The target is bacterial ribonuclease HII.

Target sequence: MRSRSSQARRLDQLRRFDRQFRRPRAPHRIAGVDEAGRGPLAGPVVAGAVVLRRSAFTVPVDDSKRLSPRARRRAFFAILACADVGIGIVEPSAIDTRNIFHASLEAMRQAVLHLPESPDRLLIDGPWTVPGLDLPMTPVVHGDRRSLAIACASIVAKVVRDELMCWYDREHPVYGFARHKGYPTAAHLAALVAHGPSPIHRRSFRPVAALLT

Starting minibinder sequence: MSEERKESYKKNILLLLKVAFHMLKEAIEDVDDDDDDDDDDEENSKEMGIIDEFLKRQLEVLQ

Predicted structure:
Amino acid sequence: MRSRSSQARRLDQLRRFDRQFRRPRAPHRIAGVDEAGRGPLAGPVVAGAVVLRRSAFTVPVDDSKRLSPRARRRAFFAILACADVGIGIVEPSAIDTRNIFHASLEAMRQAVLHLPESPDRLLIDGPWTVPGLDLPMTPVVHGDRRSLAIACASIVAKVVRDELMCWYDREHPVYGFARHKGYPTAAHLAALVAHGPSPIHRRSFRPVAALLT
Amino acid sequence: MSEERKESYKKNILLLLKVAFHMLKEAIEDVDDDDDDDDDDEENSKEMGIIDEFLKRQLEVLQ
Repeated sequence: MRSRSSQARRLDQLRRFDRQFRRPRAPHRIAGVDEAGRGPLAGPVVAGAVVLRRSAFTVPVDDSKRLSPRARRRAFFAILACADVGIGIVEPSAIDTRNIFHASLEAMRQAVLHLPESPDRLLIDGPWTVPGLDLPMTPVVHGDRRSLAIACASIVAKVVRDELMCWYDREHPVYGFARHKGYPTAAHLAALVAHGPSPIHRRSFRPVAALLT
Repeated sequence: MSEERKESYKKNILLLLKVAFHMLKEAIEDVDDDDDDDDDDEENSKEMGIIDEFLKRQLEVLQ
């Protein structure tokens, strides 16, 4: 759908945003950070941290929610070819213990720590910094639509989480995880009522908790 | 890189490889079912090449 000229212009916008955080004599490893999976009733929250070694892409790279599943797949492989990638995963039991807000920040922290080298600065989707890291950080509201590095992080987080939910679908096939990825669709809620929660349901989330009382 | 970071990084690499291979396996199975689209075969071949280069780079980083 997007023309090559429009893709190039969009990528330029995203690259330009990131360039403002580079300094002439400062280290220039900038990591974009984002999470996927705050809203689902089941499965982990997943964060991605991406440090681009190159920023030229021949496929569309944008906010993961703006890409089709096939476009996200192409972008995922393009990112693997030209970036360092770290993934953080926080499972439902820890989500239930810490709540989703803190679990999301912990997933982001893990993602950064899984990079091969510490970055010099983090650009983090949203209004919050990540605790437990001694690094310069910039929260970027709607960062996945503004920053190339954050857009890449949104893609890797989404792709990894979606694949994990497909793996869980094979273990727990009655819920439809491969299709709805754990989100509270009508099909998921009906399956939850019919079969009760699986081991990967977030027991602290209201639709699940209501079935346990 | 410290030994602790090497271990954490190895786990990260294994996860990304598992995801990439699973996605490629799904695409190959879809093509084989009822698809004669040469673009899909070319895409899968490119993705295999990317996985190979990714692995080579990770081995370089670990050394």

All structures and outcomes here are computed predictions, and none has been tested experimentally.

Would E43→Y, in the binder's second helix, be a step backward? No, the prediction is more like standing still. E43 lies against target R74 and forms a salt bridge with it. Tyrosine keeps the packing and trades the bridge for a hydrogen bond to that arginine's backbone, apparently an even exchange. The starting sequence remains the working design.

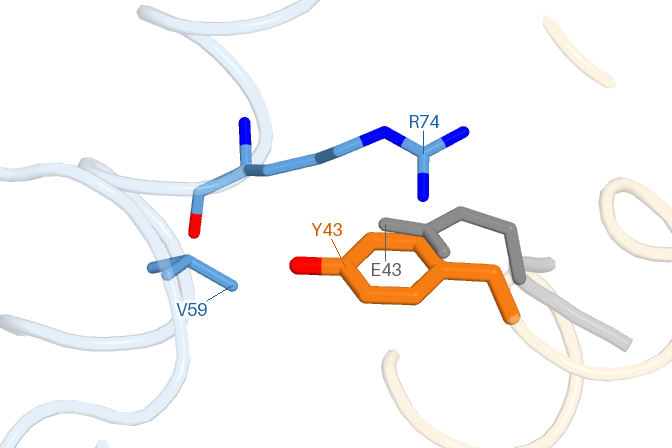
E43→Y beside target V59 and R74, with the old side chain in gray, the new one in orange and target residues in blue. In every panel, a dashed line is a polar contact in that particular model; some don't hold up in repeat predictions, and the text doesn't count them.

After E47→H and F54→M, does binding go down? No, it is predicted to stay about level. In the second helix, histidine still rests on target F77 but gives up the glutamate's salt bridge to target R73, and binder M23 and N44 lose their hydrogen bonds to R73 too. Methionine covers target L80 as phenylalanine did. The retained nonpolar contacts may matter more than the lost polar ones. Neither change is kept.

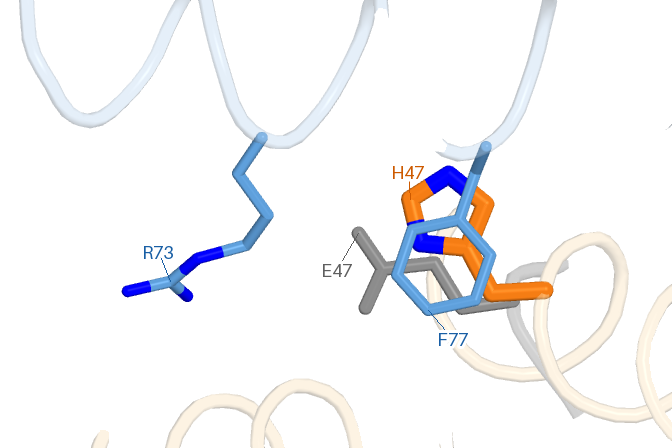
E47→H with target R73 and F77.

What do N12→V and A20→D do to complex formation? It is predicted to be strongly disfavored, and no reliable binding arrangement emerges. Both positions are in the first helix. N12 hydrogen-bonds to the backbone of target strand residues V85 and I87, which a valine side chain cannot do. A20 touches target F77, where aspartate would press a charge against an aromatic ring. Either could be responsible, and both are discarded.

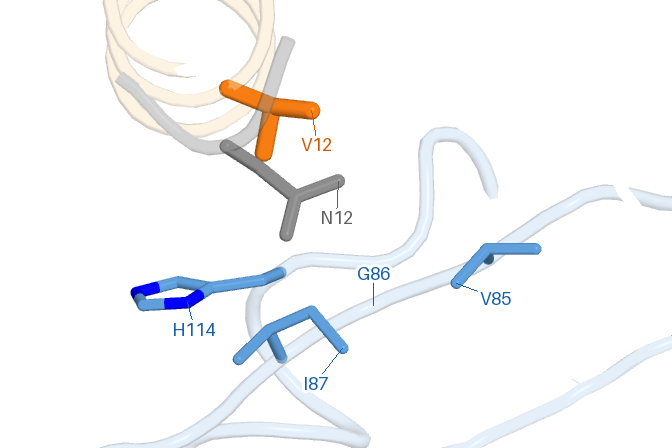
N12→V laid onto the earlier design's pose, with target V85, G86, I87 and H114.

Is R5→L together with F54→M beneficial, detrimental or neutral? Detrimental, by the prediction. Near the start of the first helix, R5 donates a hydrogen bond to the backbone of target loop residue L115. Leucine has no donor in its side chain and only grazes target L113. M54 again covers target L80, while binder L16 loses touch with target F76. Since F54→M appeared earlier in a level design, suspicion falls on position 5. The pair is dropped.

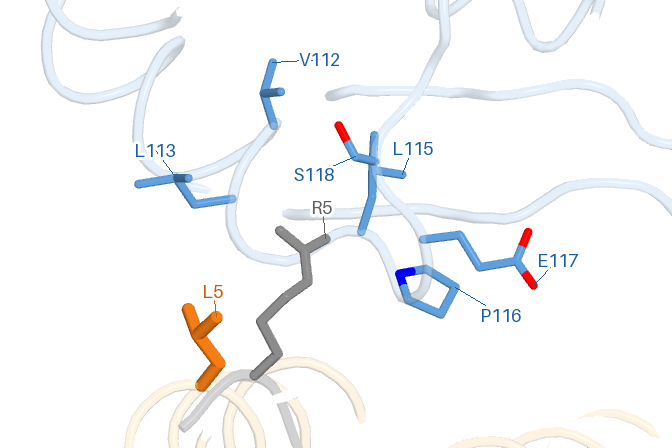
R5→L near target L113, L115 and P116.

If R5→H were the only difference from the working design, would binding remain the same? No, it is predicted to increase. Histidine keeps the hydrogen bond to the backbone of target L115, adds one to that of L113, and sets its ring against P116. Binder M1 and Y9 also gain contacts on this loop, although S8 loses its bond to target H114. A compact polar ring seems to suit a site offering both exposed backbone and a proline. The H5 version becomes the working design.

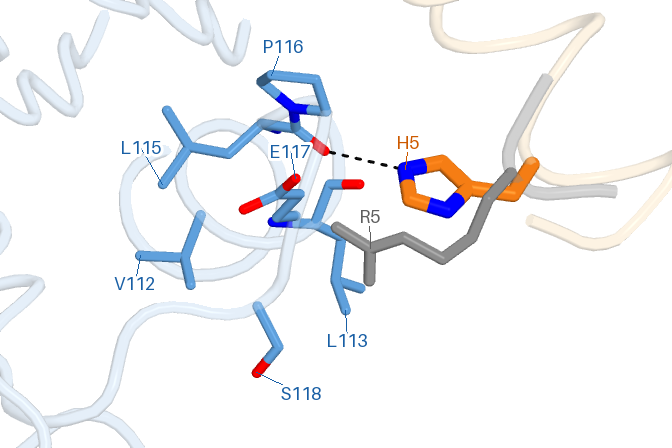
R5→H near target L113, L115 and P116.

Would M23→A with R57→E set the binder back? Yes, predicted binding worsens. From the first helix, M23 reaches across target R73, F76, V159 and E163, whereas alanine touches only R73. In the second helix, glutamate turns the like-charge encounter with target R53 into a salt bridge, but forfeits the bridge to target D84. The vacated space around position 23 is a plausible cause, though the two effects are not separated. The working design stays as it is.

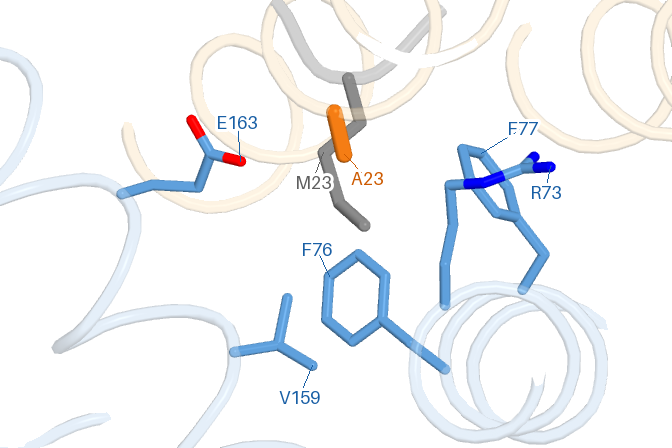
M23→A with target R73, F76, F77, V159 and E163.

Does binding fall after L16→D and M23→W? Yes, it is predicted to fall sharply, and the binder adopts a different pose. L16, in the first helix, sits among nonpolar target residues F76, V85 and I87. The aspartate ends up by target I89 and L164, near the like charge of E91, while tryptophan lies on target E163, C166 and R170. A charge in an oily patch and a bulky ring in methionine's place could each dislodge the helix. Neither is adopted.

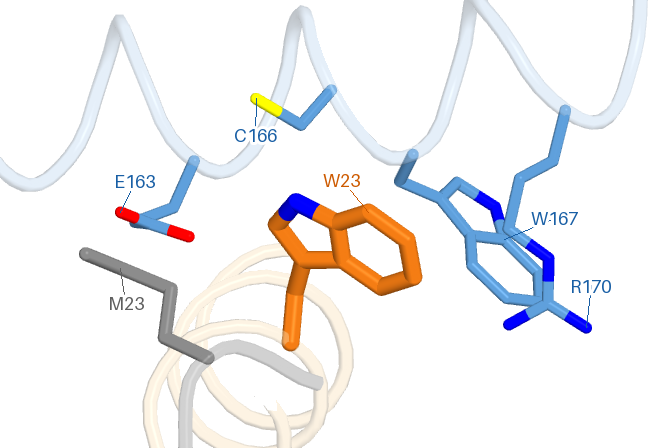
M23→W with target E163, C166, W167 and R170, the old binder laid onto the new pose.

How does complex formation respond to M23→E and E26→D? It is predicted to be disfavored, again with a different pose. E23 leaves methionine's largely nonpolar site and forms a salt bridge with target R170. That arginine was the partner of binder E26, and the shorter D26 finds no lasting contact. The replacement bridge apparently cannot make up for the lost packing, so the design is set aside.

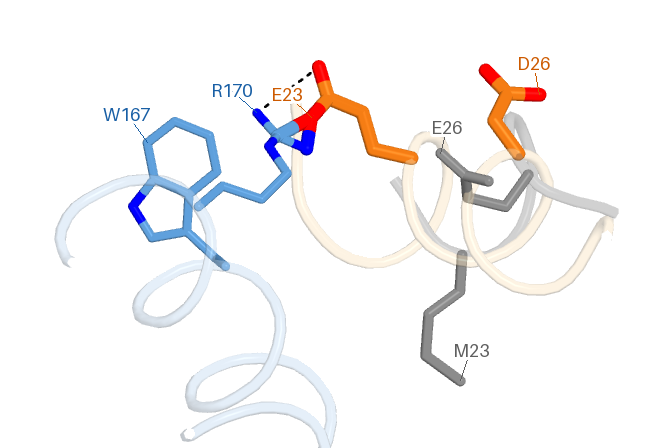
M23→E and E26→D with target W167 and R170, the old binder laid onto the new pose.

Do N12→G and E47→A help, hurt or make no difference? They are predicted to hurt. Glycine loses the hydrogen bonds to the backbone of target V85 and I87 and merely brushes H114; it also tends to destabilize helices. Alanine still touches target F77 but cannot bridge to R73. An earlier design lost that bridge without evident cost, making N12 the likelier source of the decline. Both original residues stay.

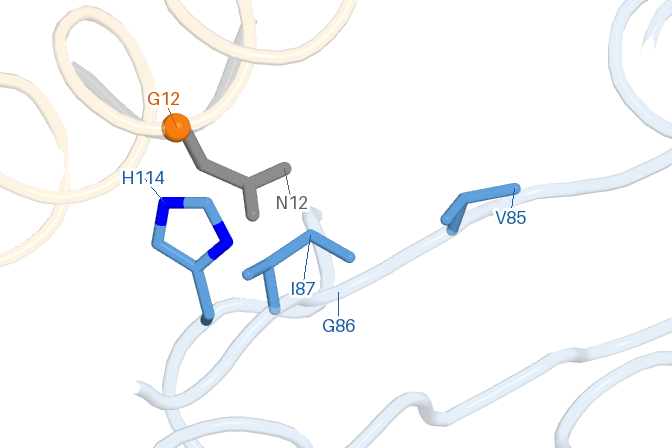
N12→G with target V85, G86, I87 and H114.

With H5→S and Y9→T as the only differences, would binding hold steady? No, it is predicted to decrease, and the pose shifts. These two rings in the first helix hold the target loop at L115 and P116. Serine makes no stable contact, and threonine hydrogen-bonds to target H114 instead. Binder N12 also loses its bond to target V85. The smaller side chains probably cannot reach the loop, and they are not carried forward.

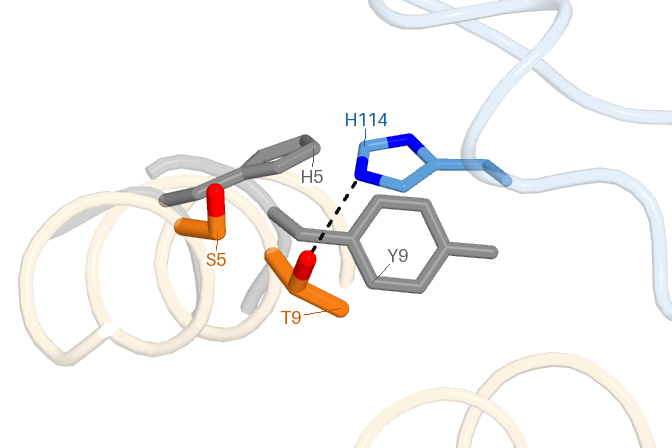
H5→S and Y9→T with target H114, the old binder laid onto the new pose.

Would Y9→F with E26→K be a step backward? No, the modelled result is about the same. Phenylalanine stays on target P116, though it no longer touches L115, which suggests that the tyrosine hydroxyl is dispensable. Lysine replaces the salt bridge to target R170 with one to target E163. The working design is unchanged.

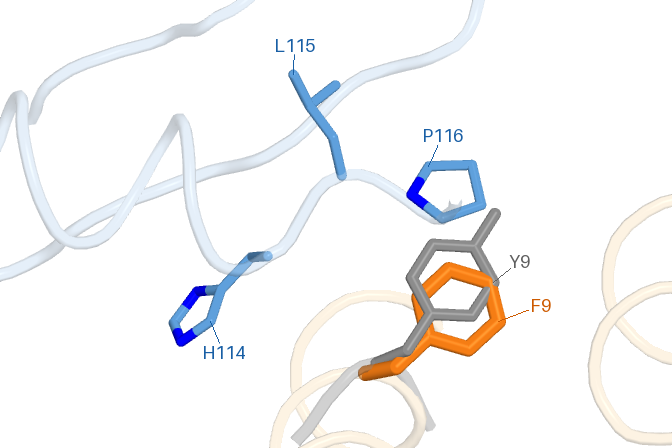
Y9→F with target H114, L115 and P116.

After E26→K alone, does binding go down? No, it is predicted to stay roughly level. Position 26 lies within reach of both the positive target R170 and the negative target E163, so either charge can find a partner. This also suggests that Y9→F was close to neutral in the previous design. E26 is retained.

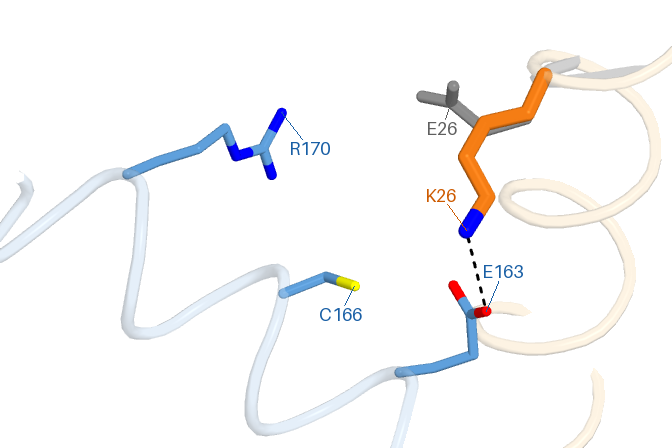
E26→K with target E163, C166 and R170.

What is the effect of V61→A on complex formation? It is predicted to be disfavored. At the end of the second helix, valine and alanine alike only skim target P116, and binder S8 and I50 even gain contacts. The interface contacts do not explain the decline. V61 stays.

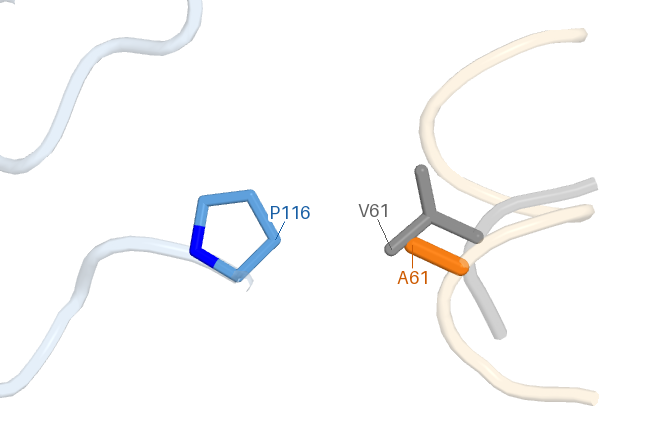
V61→A beside target P116.

Are E47→Q and R57→Q together beneficial, detrimental or neutral? About neutral, as computed. Q47 stays on target F77 and hydrogen-bonds to target R73 in place of the salt bridge. Q57 hydrogen-bonds to target R53, removing the like-charge pairing but also the bridge to target D84. Neither position seems to require a charge, but the design offers no clear gain and is not kept.

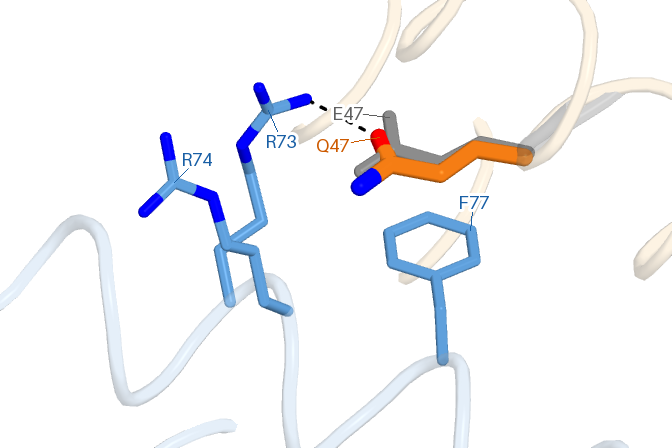
E47→Q with target R73, R74 and F77.

If only M23→F and R57→Q were changed, would binding remain the same? No, it is predicted to decrease. Phenylalanine keeps all of methionine's contacts and adds target F77, while Q57 again hydrogen-bonds to target R53. Because R57→Q was tolerated in the previous pair, position 23 is the likelier cause. The contacts do not show why, although a rigid ring may fit less comfortably than a flexible chain. Both changes are dropped.

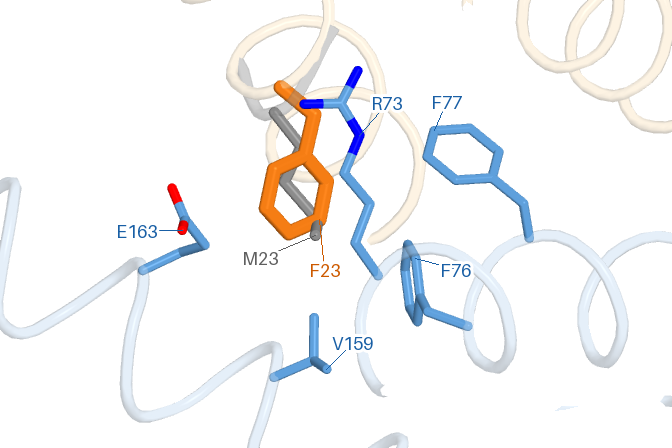
M23→F with target R73, F76, F77, V159 and E163.

Would E47→F with R57→Y set the binder back? No, it is a predicted step forward. F47 gives up the salt bridge and packs against target R73, R74 and F77. Y57 lies on target R53 without the charge repulsion, though the bridge to target D84 is gone. Arginine offers a hydrocarbon stem and a flat, positive tip, both good surfaces for an aromatic ring, which may explain the gain. Neither change can be credited alone, and both join H5 in the working design.

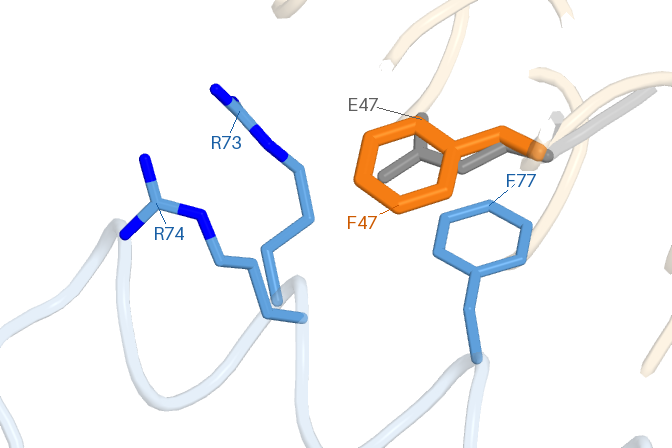
E47→F with target R73, R74 and F77.

After Y9→E and F47→Y, does binding go down? Yes, it is predicted to drop steeply. Glutamate still touches target P116 but loses L115, and the neighboring binder H5 loses both backbone hydrogen bonds and its proline contact. Y47 keeps target R73 and F77 but lets go of R74. The loosened hold on the loop points toward position 9, though the changes are not tested separately. Neither is kept.

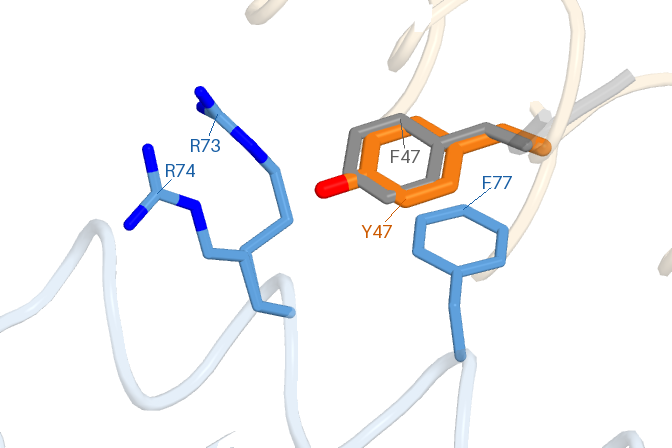
F47→Y with target R73, R74 and F77.

Which design is best overall? The one carrying R5→H, E47→F and R57→Y, which is predicted to bind far better than the start and has a confidently modelled interface.

Final sequence: MSEEHKESYKKNILLLLKVAFHMLKEAIEDVDDDDDDDDDDEENSKFMGIIDEFLKYQLEVLQ

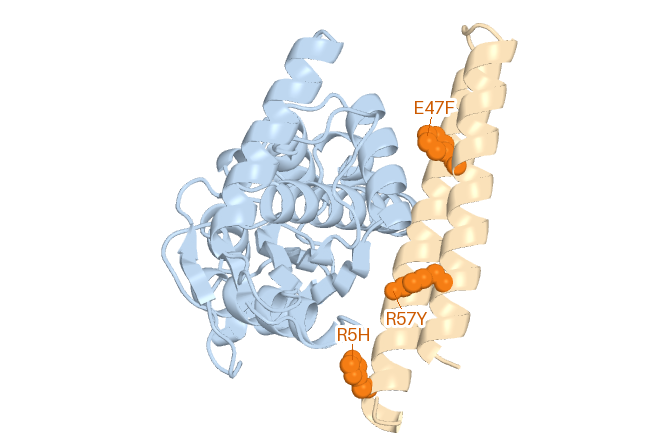
The final complex, with the target in pale blue, the binder in pale orange and the side chains that differ from the start as orange spheres.

What, then, does this target want from a binder? The predictions favor a first helix anchored by histidine at 5, which bonds to the backbone of target L113 and L115, an aromatic ring at 9 against target P116, and asparagine at 12, which bonds to the backbone of target V85 and I87. Further along, binder L16, V19, A20 and M23 cover the largely nonpolar surface around target F76 and F77, with methionine faring better at 23 than any replacement tried.

On the second helix, the predictions favor phenylalanine at 47 together with tyrosine at 57, both lying against target arginines. Binder I50, I51 and F54 supply nonpolar cover for target F77, L80 and A81, and valine is preferred to alanine at 61. Individual salt bridges appear less important, since those at binder positions 26, 43, 47 and 57 can be exchanged or lost without a predicted penalty.

The things to avoid, inferred mostly from paired changes, are acidic residues at 9, 16, 20 or 23, small side chains at 5 and 9, the loss of side-chain hydrogen bonding at 5 or 12, and either a tiny or a bulky aromatic residue at 23.